Substitutions in a minibinder against a bacterial polyketide cyclase

Target, a bacterial polyketide cyclase (possibly one domain of it): MAPHRSSTLAVTIDRPWQEVYDFAAEPANMVQWAAGLGNGFDGTGLEWIARDPGGNPIRITFTARNPFGVLDHDVHVDGRVVHVALRVMPNGDGAEVTFLLLQENGMTEEEYQRDAAAVRKDLETLKALLEKAA

Starting binder, 68 residues: DEDDEEVDEMLARRKRRMRRFMERYARRSGDGDEDSASAALELARMFRPFLIFLFAVAAFRRLRRRRQ

This is the structural model for those sequences.
């Protein structure tokens, strides 16, 4: 099987990398802000489930806290799995946050570019909010 | 605070967008076939930027609280 096309999307944040990682490493901190989305997220620790209006589950499995800055997680819908390759690493006194996007599962060029734009936009939002909070 | 209100508005907009993806999938899941599979993958993929956004909100709120 040949490798898929890939894009490495990244943002540099002028905040200590451990500070950036520590907030993301506890999924409950993030999922609480999804309150009111469908029936919200139910779960504990690393396993969380949301439901659509028809009752179908959307399952998210997070990576345990680790010293390597790994924030990877999986999103499961209807037996299909999409992996999120998300990492935080030190960059001088700041942080580098990276997302690896693969053109997999028969993604069209339009879908691939749209997904890249969406991820890039939210990485920029992350940078903007963290630097503004300083 | 104006920044806090701005973030609340952003969060509300992003939740509405995600809700629309969930509704689209729910309608398509009743169709069964290729349309259902396509909708499932689209929903799963859209959770990726959404979770990054939730991370941003959570971190912003925590850091602001520590500064106050």
């Amino acid at each position: 099987m040949a490798p898929h096309r890939s894009s490495t999307l990244a943002v540099t944040i002028d905040r200590p990398w451990q500070e950036v990682y520590d907030f993301a490493a506890e999924p409950a901190n993030m999922v609480q802000w999804a309150a009111g989305l469908g029936n919200g997220f139910d779960g504990t620790g690393l396993e969380w489930i949301a439901r659509d209006p028809g009752g179908n589950p959307i399952r998210i499995t997070f990576t345990a806290r680790n010293p390597f800055g790994v924030l990877d997680h999986d999103v499961h819908v209807d037996g299909r799995v999409v992996h999120v390759a998300l990492r935080v690493m030190p960059n001088g006194d700041g942080a580098e946050v990276t997302f690896l996007l693969l053109q997999e599962n028969g993604m069209t060029e339009e879908e691939y570019q749209r997904d890249a734009a969406a991820v890039r936009k939210d990485l920029e939002t992350l940078k903007a909010l963290l630097e503004k909070a300083a | 605070d104006e920044d806090d209100e701005e973030v609340d508005e952003m969060l509300a907009r992003r939740k509405r967008r995600m809700r629309r993806f969930m509704e689209r999938y729910a309608r398509r899941s009743g169709d069964g076939d290729e349309d259902s599979a396509s909708a499932a993958l689209e929903l799963a993929r859209m959770f990726r930027p959404f979770l990054i956004f939730l991370f941003a909100v959570a971190a912003f709120r925590r850091l602001r609280r520590r500064r106050q």

The site combines nonpolar strand residues of the target (I58, I60, V75, V77, V82) with a helical surface bearing F23, W33 and L130. Target D78, D115 and D122 add negative charge. The binder has two helices, and the second makes most of the contacts. All structures here are models, so every effect on binding is computed rather than measured. Each step alters the working design, the best so far, and is compared with it.

Step 1. A40→R + A44→L + R61→F is predicted to weaken binding greatly. Beforehand, both alanines touch target V77, A44 also meets V75 and V82, and binder R61 lies against target W33. Phenylalanine may forfeit a cation–π attraction to that tryptophan, but the variant has no reliable pose to confirm this.

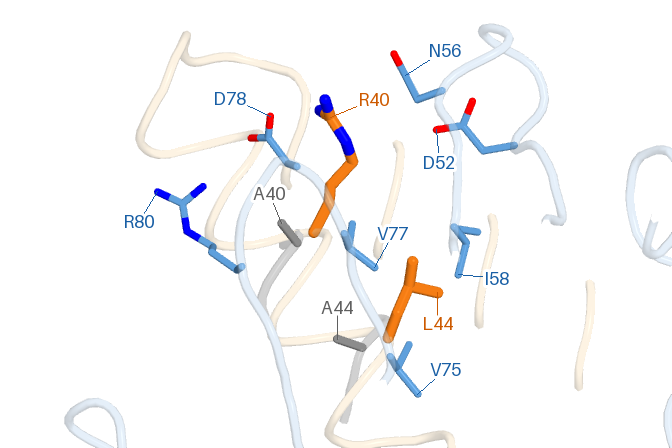
A44→L and A40→R, with old side chains gray, new ones orange and target residues, including V75, V77 and R80, blue. Throughout, dashed lines are the polar contacts of just the one model drawn; only those that persist from model to model count as bonds in the text.

Step 2. With M10→S + A44→R, predicted affinity is far lower, and the binder's placement becomes uncertain. M10, in the first helix, only grazes target T125. The likelier cause is position 44, where a long, charged side chain would suit the target's valines poorly.

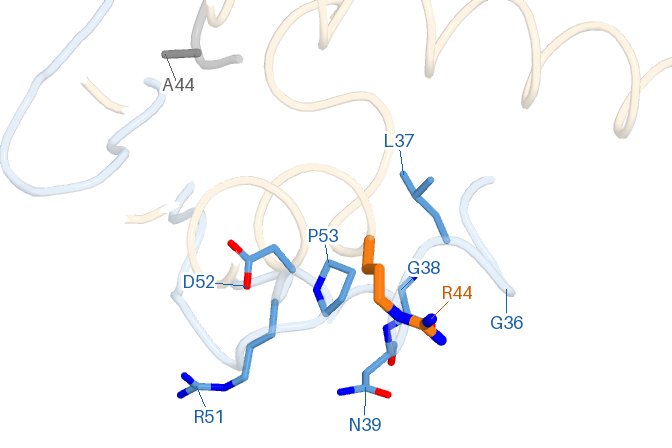
A44→R, shown with target L37, R51 and D52.

Step 3. F47→A + F50→V is expected to reduce affinity sharply. Midway along the second helix, F47 covers target I58, I60 and V75, while F50 rests on target L37. No dependable complex emerges, plausibly because removing both rings strips away too much hydrophobic packing.

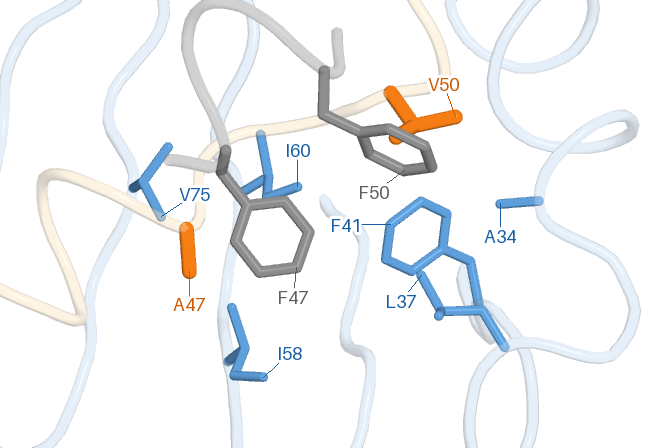
F47→A and F50→V with target L37, I58, I60 and V75.

Step 4. A44→V + L63→M is predicted to diminish binding markedly. V44 keeps the alanine's partners, but neighboring binder A40 and R45 lose target V77 and V82, respectively. Near the C terminus, M63 retains target A133 and trades E19 and F23 for L130. Either this shift or crowding by the β-branched valine could be responsible.

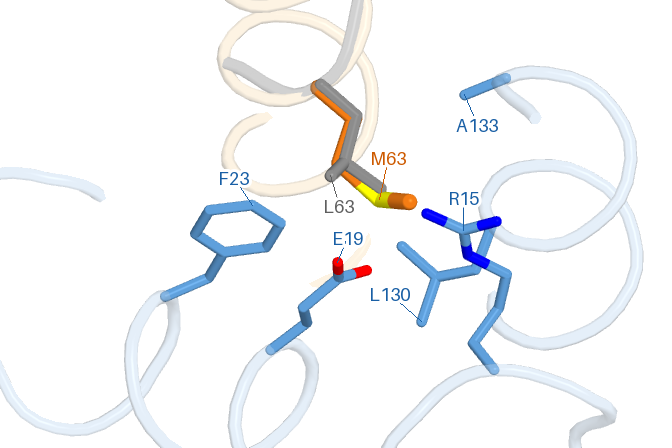
L63→M with target E19, F23, L130 and A133.

Step 5. For R17→A + R45→Q, predicted affinity is much lower, with no trustworthy pose. R17 has no steady partner, whereas R45 touches target V82 and M107 and forms salt bridges with E111 and D115. Losing positive charge beside this acidic patch is a plausible cause.

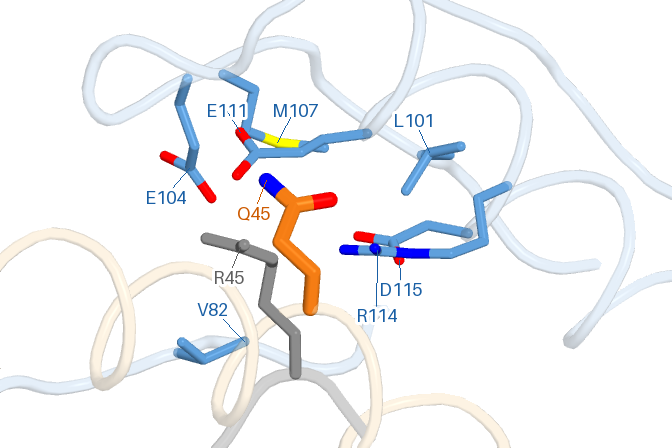
R45→Q with target M107, E111 and D115.

Step 6. R14→A + M22→L + L43→Q is predicted to weaken binding severely. R14 originally pairs with target D122, M22 touches target L37, D52 and I58, and L43 meets target I58 and V77. The variant cannot be placed reliably; a lost salt bridge and a polar amide on nonpolar surface may both contribute.

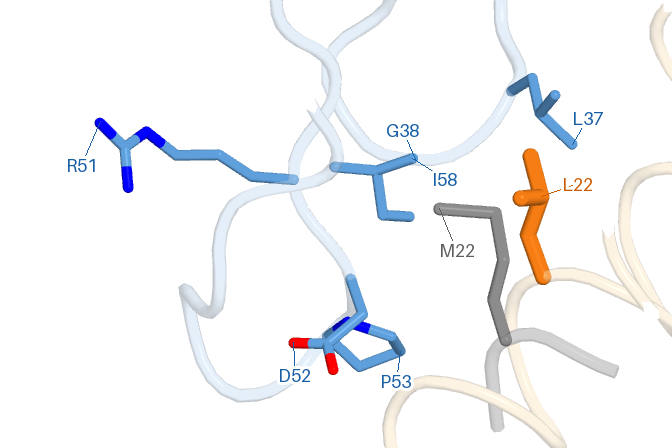
M22→L with target L37, D52 and I58.

Step 7. A59→L + F60→Y is predicted to strengthen binding, and the pair enters the working design. Late in the second helix, L59 keeps target F23 and L130 and also reaches V20, suggesting that it fills space alanine leaves empty. Y60 holds target L129 and A133 but loses K132, while binder A58 shifts from target N29 to F23 and W33. Neither substitution is tested alone.

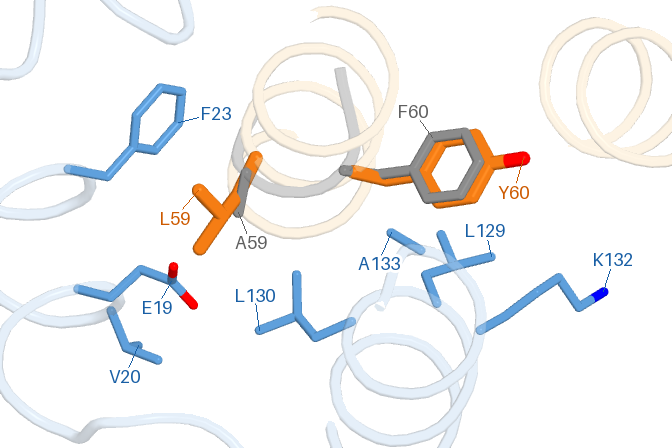
A59→L and F60→Y with target V20, F23, L129 and L130.

Step 8. F53→I + R62→E is expected to enhance affinity, and both are carried forward. I53 retains target T125 and adds D122, E62 stays against target F23, and binder L54 gains target A34. A closer fit of the helix may outweigh the loss of salt bridges to target K132 and E19.

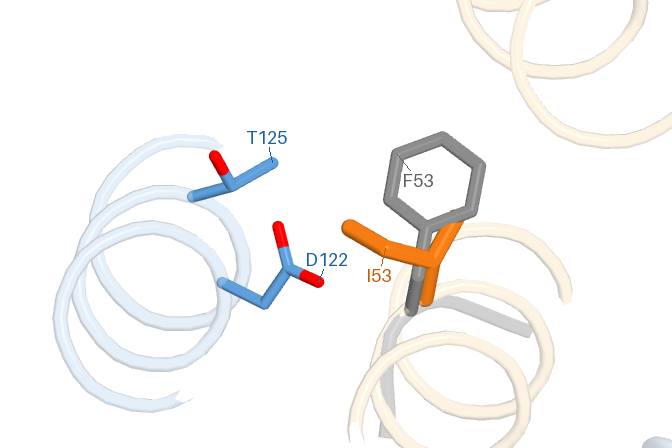
F53→I with target D122 and T125.

Step 9. After Y25→F + L41→F + Y60→M, predicted affinity is far lower. In the working design, Y25 touches target V77, L41 meets target R80 and N105, and Y60 lies on target L129 and A133. The replacements are all hydrophobic, so shape may matter, but without a credible pose the cause stays unresolved.

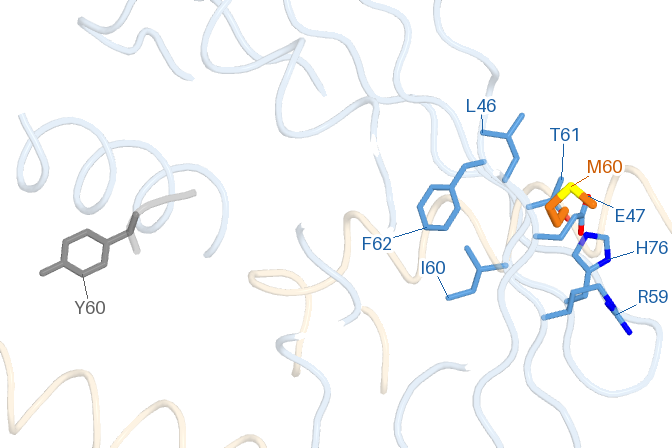
Y60→M, shown with target R59, I60 and F62.

Step 10. R19→Q + I53→D is predicted to diminish binding greatly, leaving the binder's position undefined. R19 normally hydrogen-bonds to the backbone of target G36, and I53 sits against target D122 and T125. Aspartate would probably repel D122, and the shorter glutamine may miss the backbone.

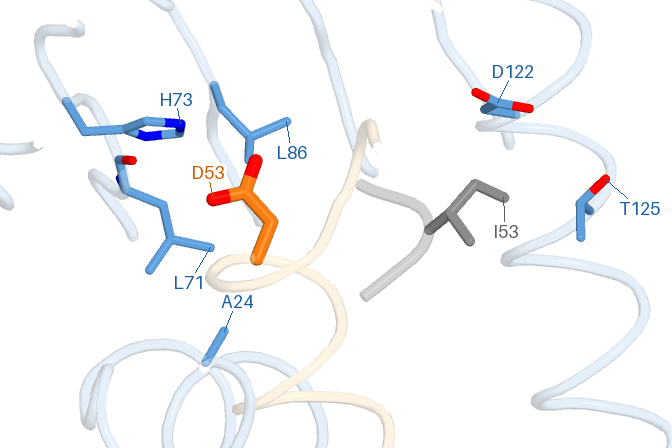
I53→D with target D122 and T125.

Step 11. A26→Q + F55→M leaves predicted affinity essentially unchanged and is not adopted. Position 26 still only skims the target around P53. M55 keeps target A24 and L126 and exchanges V20 and F23 for M30, so a flexible nonpolar chain seems able to stand in for the ring.

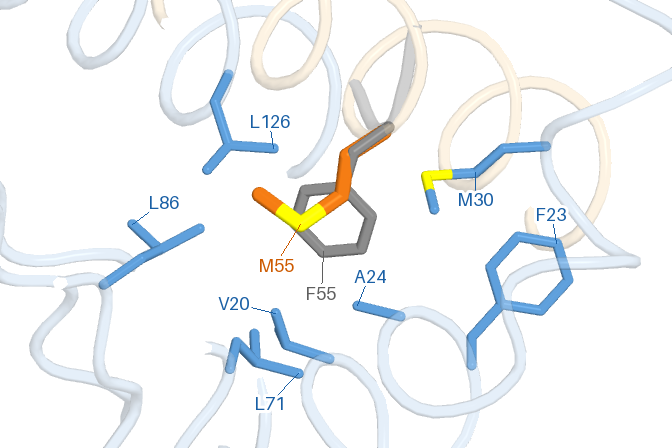
F55→M with target F23, A24, M30 and L126.

Step 12. With E23→L + R61→K, predicted affinity is about the same, and the working design stands. L23 settles onto target P53, which glutamate only brushes, without evident benefit. K61 stays on target W33, consistent with either cationic side chain suiting the indole ring.

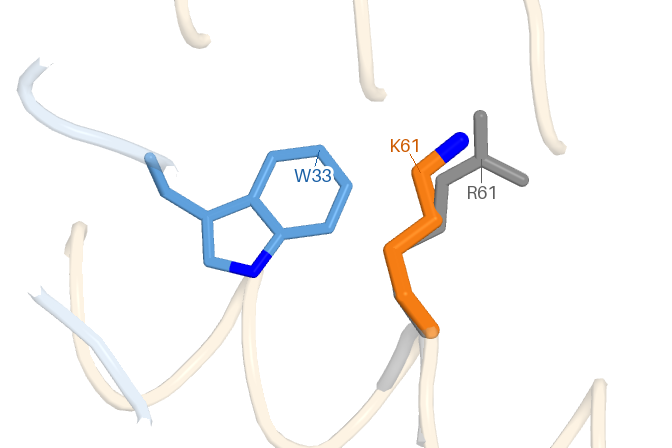
R61→K with target W33.

Step 13. A40→L + L41→F is expected to reduce affinity substantially. These neighbors early in the second helix contact the target at V77 (from A40) and at R80 and N105 (from L41). No convincing pose results. L41→F also appears in step 9, which suggests, without proving, that a rigid ring fits poorly here.

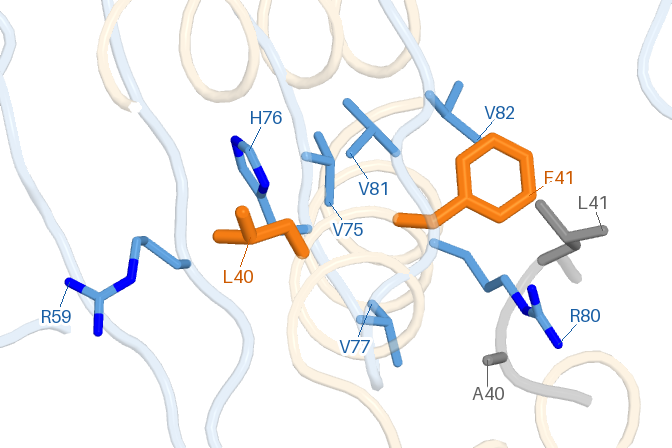
A40→L and L41→F with target V77, R80 and V82.

Step 14. A44→V + L54→A is predicted to weaken binding considerably. L54 lies against target M30, W33 and A34, whereas alanine scarcely reaches the first two. V44 keeps its valine partners, but binder R45 and R48 lose target V82, and binder F47 loses target I60. A cavity and a displaced helix may both contribute.

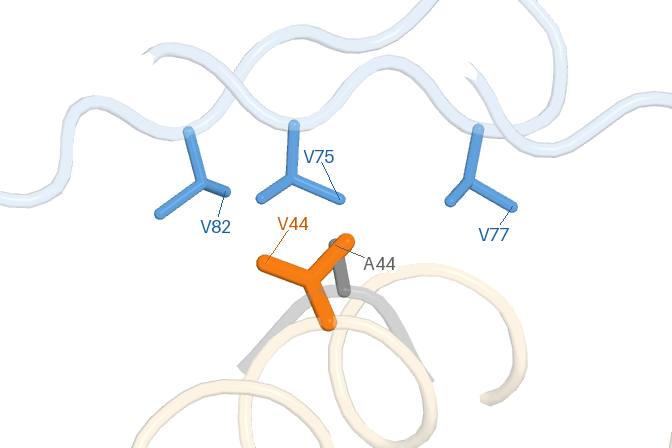
A44→V with target V75, V77 and V82.

Step 15. For Y25→W + L41→H + L59→M, predicted affinity is much lower. The substitutions alter side chains that rest, respectively, on target V77, on R80 and N105, and on V20, F23 and L130. The new complex is too uncertain for its contacts to explain the loss.

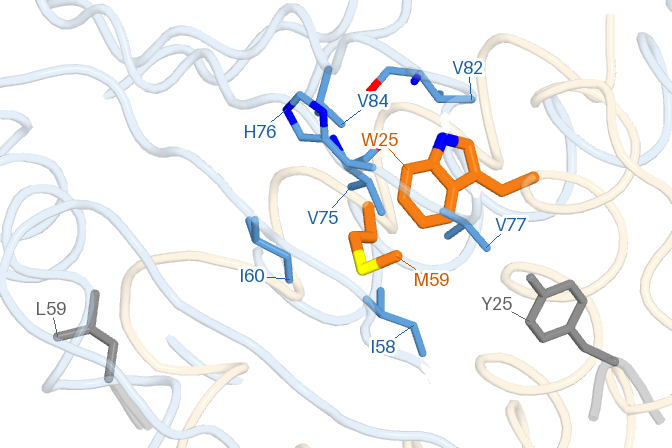
L59→M and Y25→W, shown with target I58, V75 and V77.

Step 16. R19→K + R61→Y is predicted to diminish binding sharply, with no settled pose. Lysine may not reproduce arginine's hydrogen bond to target G36, and tyrosine removes the charge beside target W33. The latter reading fits steps 1 and 12, although position 61 never changes alone.

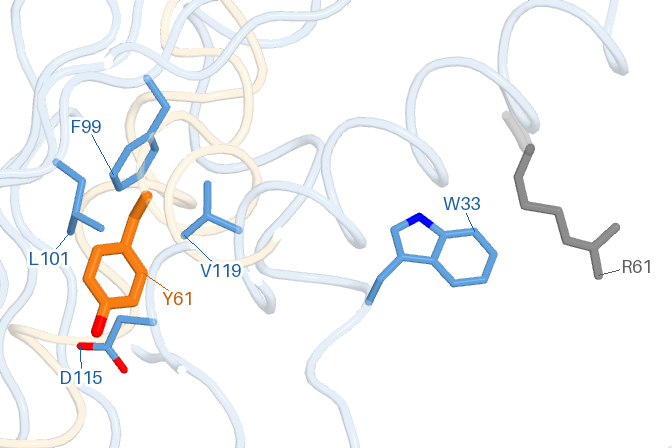
R61→Y, shown with target W33, F99 and D115.

Step 17. K15→R + L41→I + L51→Y is expected to reduce affinity greatly. K15 hydrogen-bonds to the backbone of target W33 and A35, L41 meets target R80 and N105, and L51 touches target I60. Tyrosine may crowd the strand surface, but the variant's placement is unreliable and either conservative substitution could also matter.

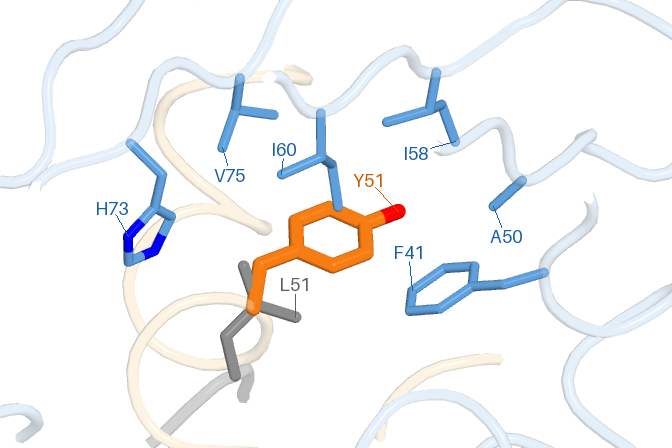
L51→Y with target I60, H73 and V75.

Step 18. S29→R + A40→R + P49→R is predicted to boost binding, and all three join the working design. Position 29, previously unpartnered, hydrogen-bonds to target N56 and forms a salt bridge with D78. R40 keeps target V77 and bonds to the D78 backbone, despite lying against like-charged target R80. R49 retains target A118, adds V119 and pairs with D115, as binder R45 loses its salt bridges. Charge complementarity probably helps, though no single arginine can be credited.

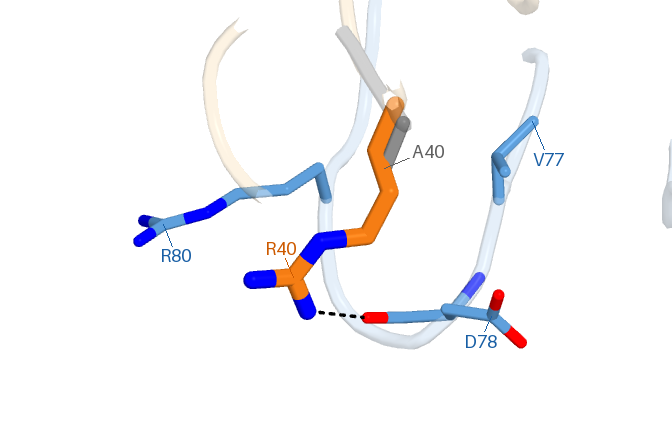
A40→R with target V77, D78 and R80.

Step 19. S38→R + A44→L makes no appreciable difference to predicted affinity and is not retained. R38 pairs with target E111, where serine has no steady contact, and L44 adds target H76, V77 and R80 to V75 and V82. Binder R40, however, loses its bond to target D78, and packing against target P53 lapses, perhaps cancelling the gains.

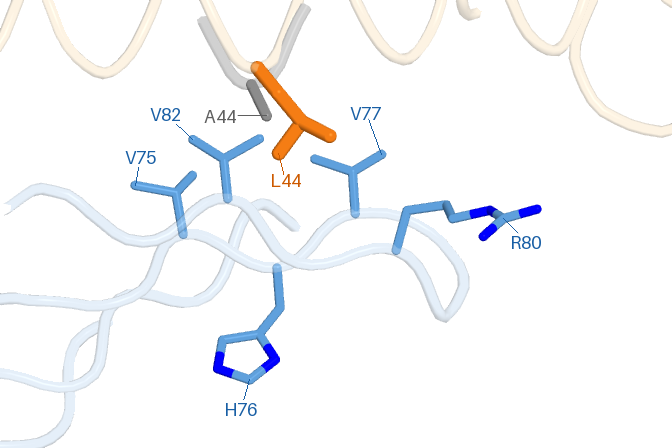
A44→L with target V75, H76, V77, R80 and V82.

The best design overall comes from step 18 and carries S29→R + A40→R + P49→R + F53→I + A59→L + F60→Y + R62→E. Its interface is modeled with confidence, and its predicted affinity is far higher than that of the starting binder.

Final binder: DEDDEEVDEMLARRKRRMRRFMERYARRRGDGDEDSASARLELARMFRRFLIILFAVALYRELRRRRQ

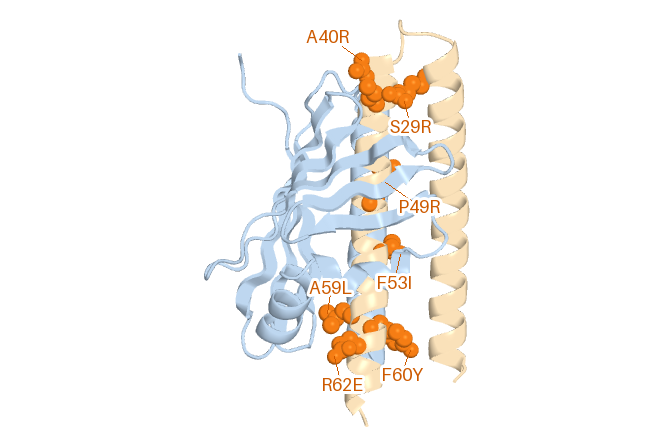
The final complex, with the target pale blue, the binder pale orange and side chains that differ from the start as orange spheres.

Against this target, the predictions favor a long hydrophobic face on the second helix. Binder L43, F47 and L51 cover the target strands, while I53, L54, F55, L59 and Y60 meet its helices, with methionine tolerated at 55. They also favor arginines near the target's aspartates: binder positions 29 and 40 at D78, 48 and 49 at D115, and 14 at D122. Binder K15 and R19 supply hydrogen bonds to the target backbone, and position 61 appears to prefer arginine or lysine against target W33.

Because substitutions always come in groups, the cautions are inferences. The predictions disfavor shrinking binder F47, F50 or L54, replacing L41 or R19, neutralizing R45, and placing an acid at 53 or an aromatic ring at 61. Position 44 suits alanine and accepts leucine in one setting, whereas valine and arginine there accompany large predicted losses. Added contacts alone do not guarantee higher predicted affinity.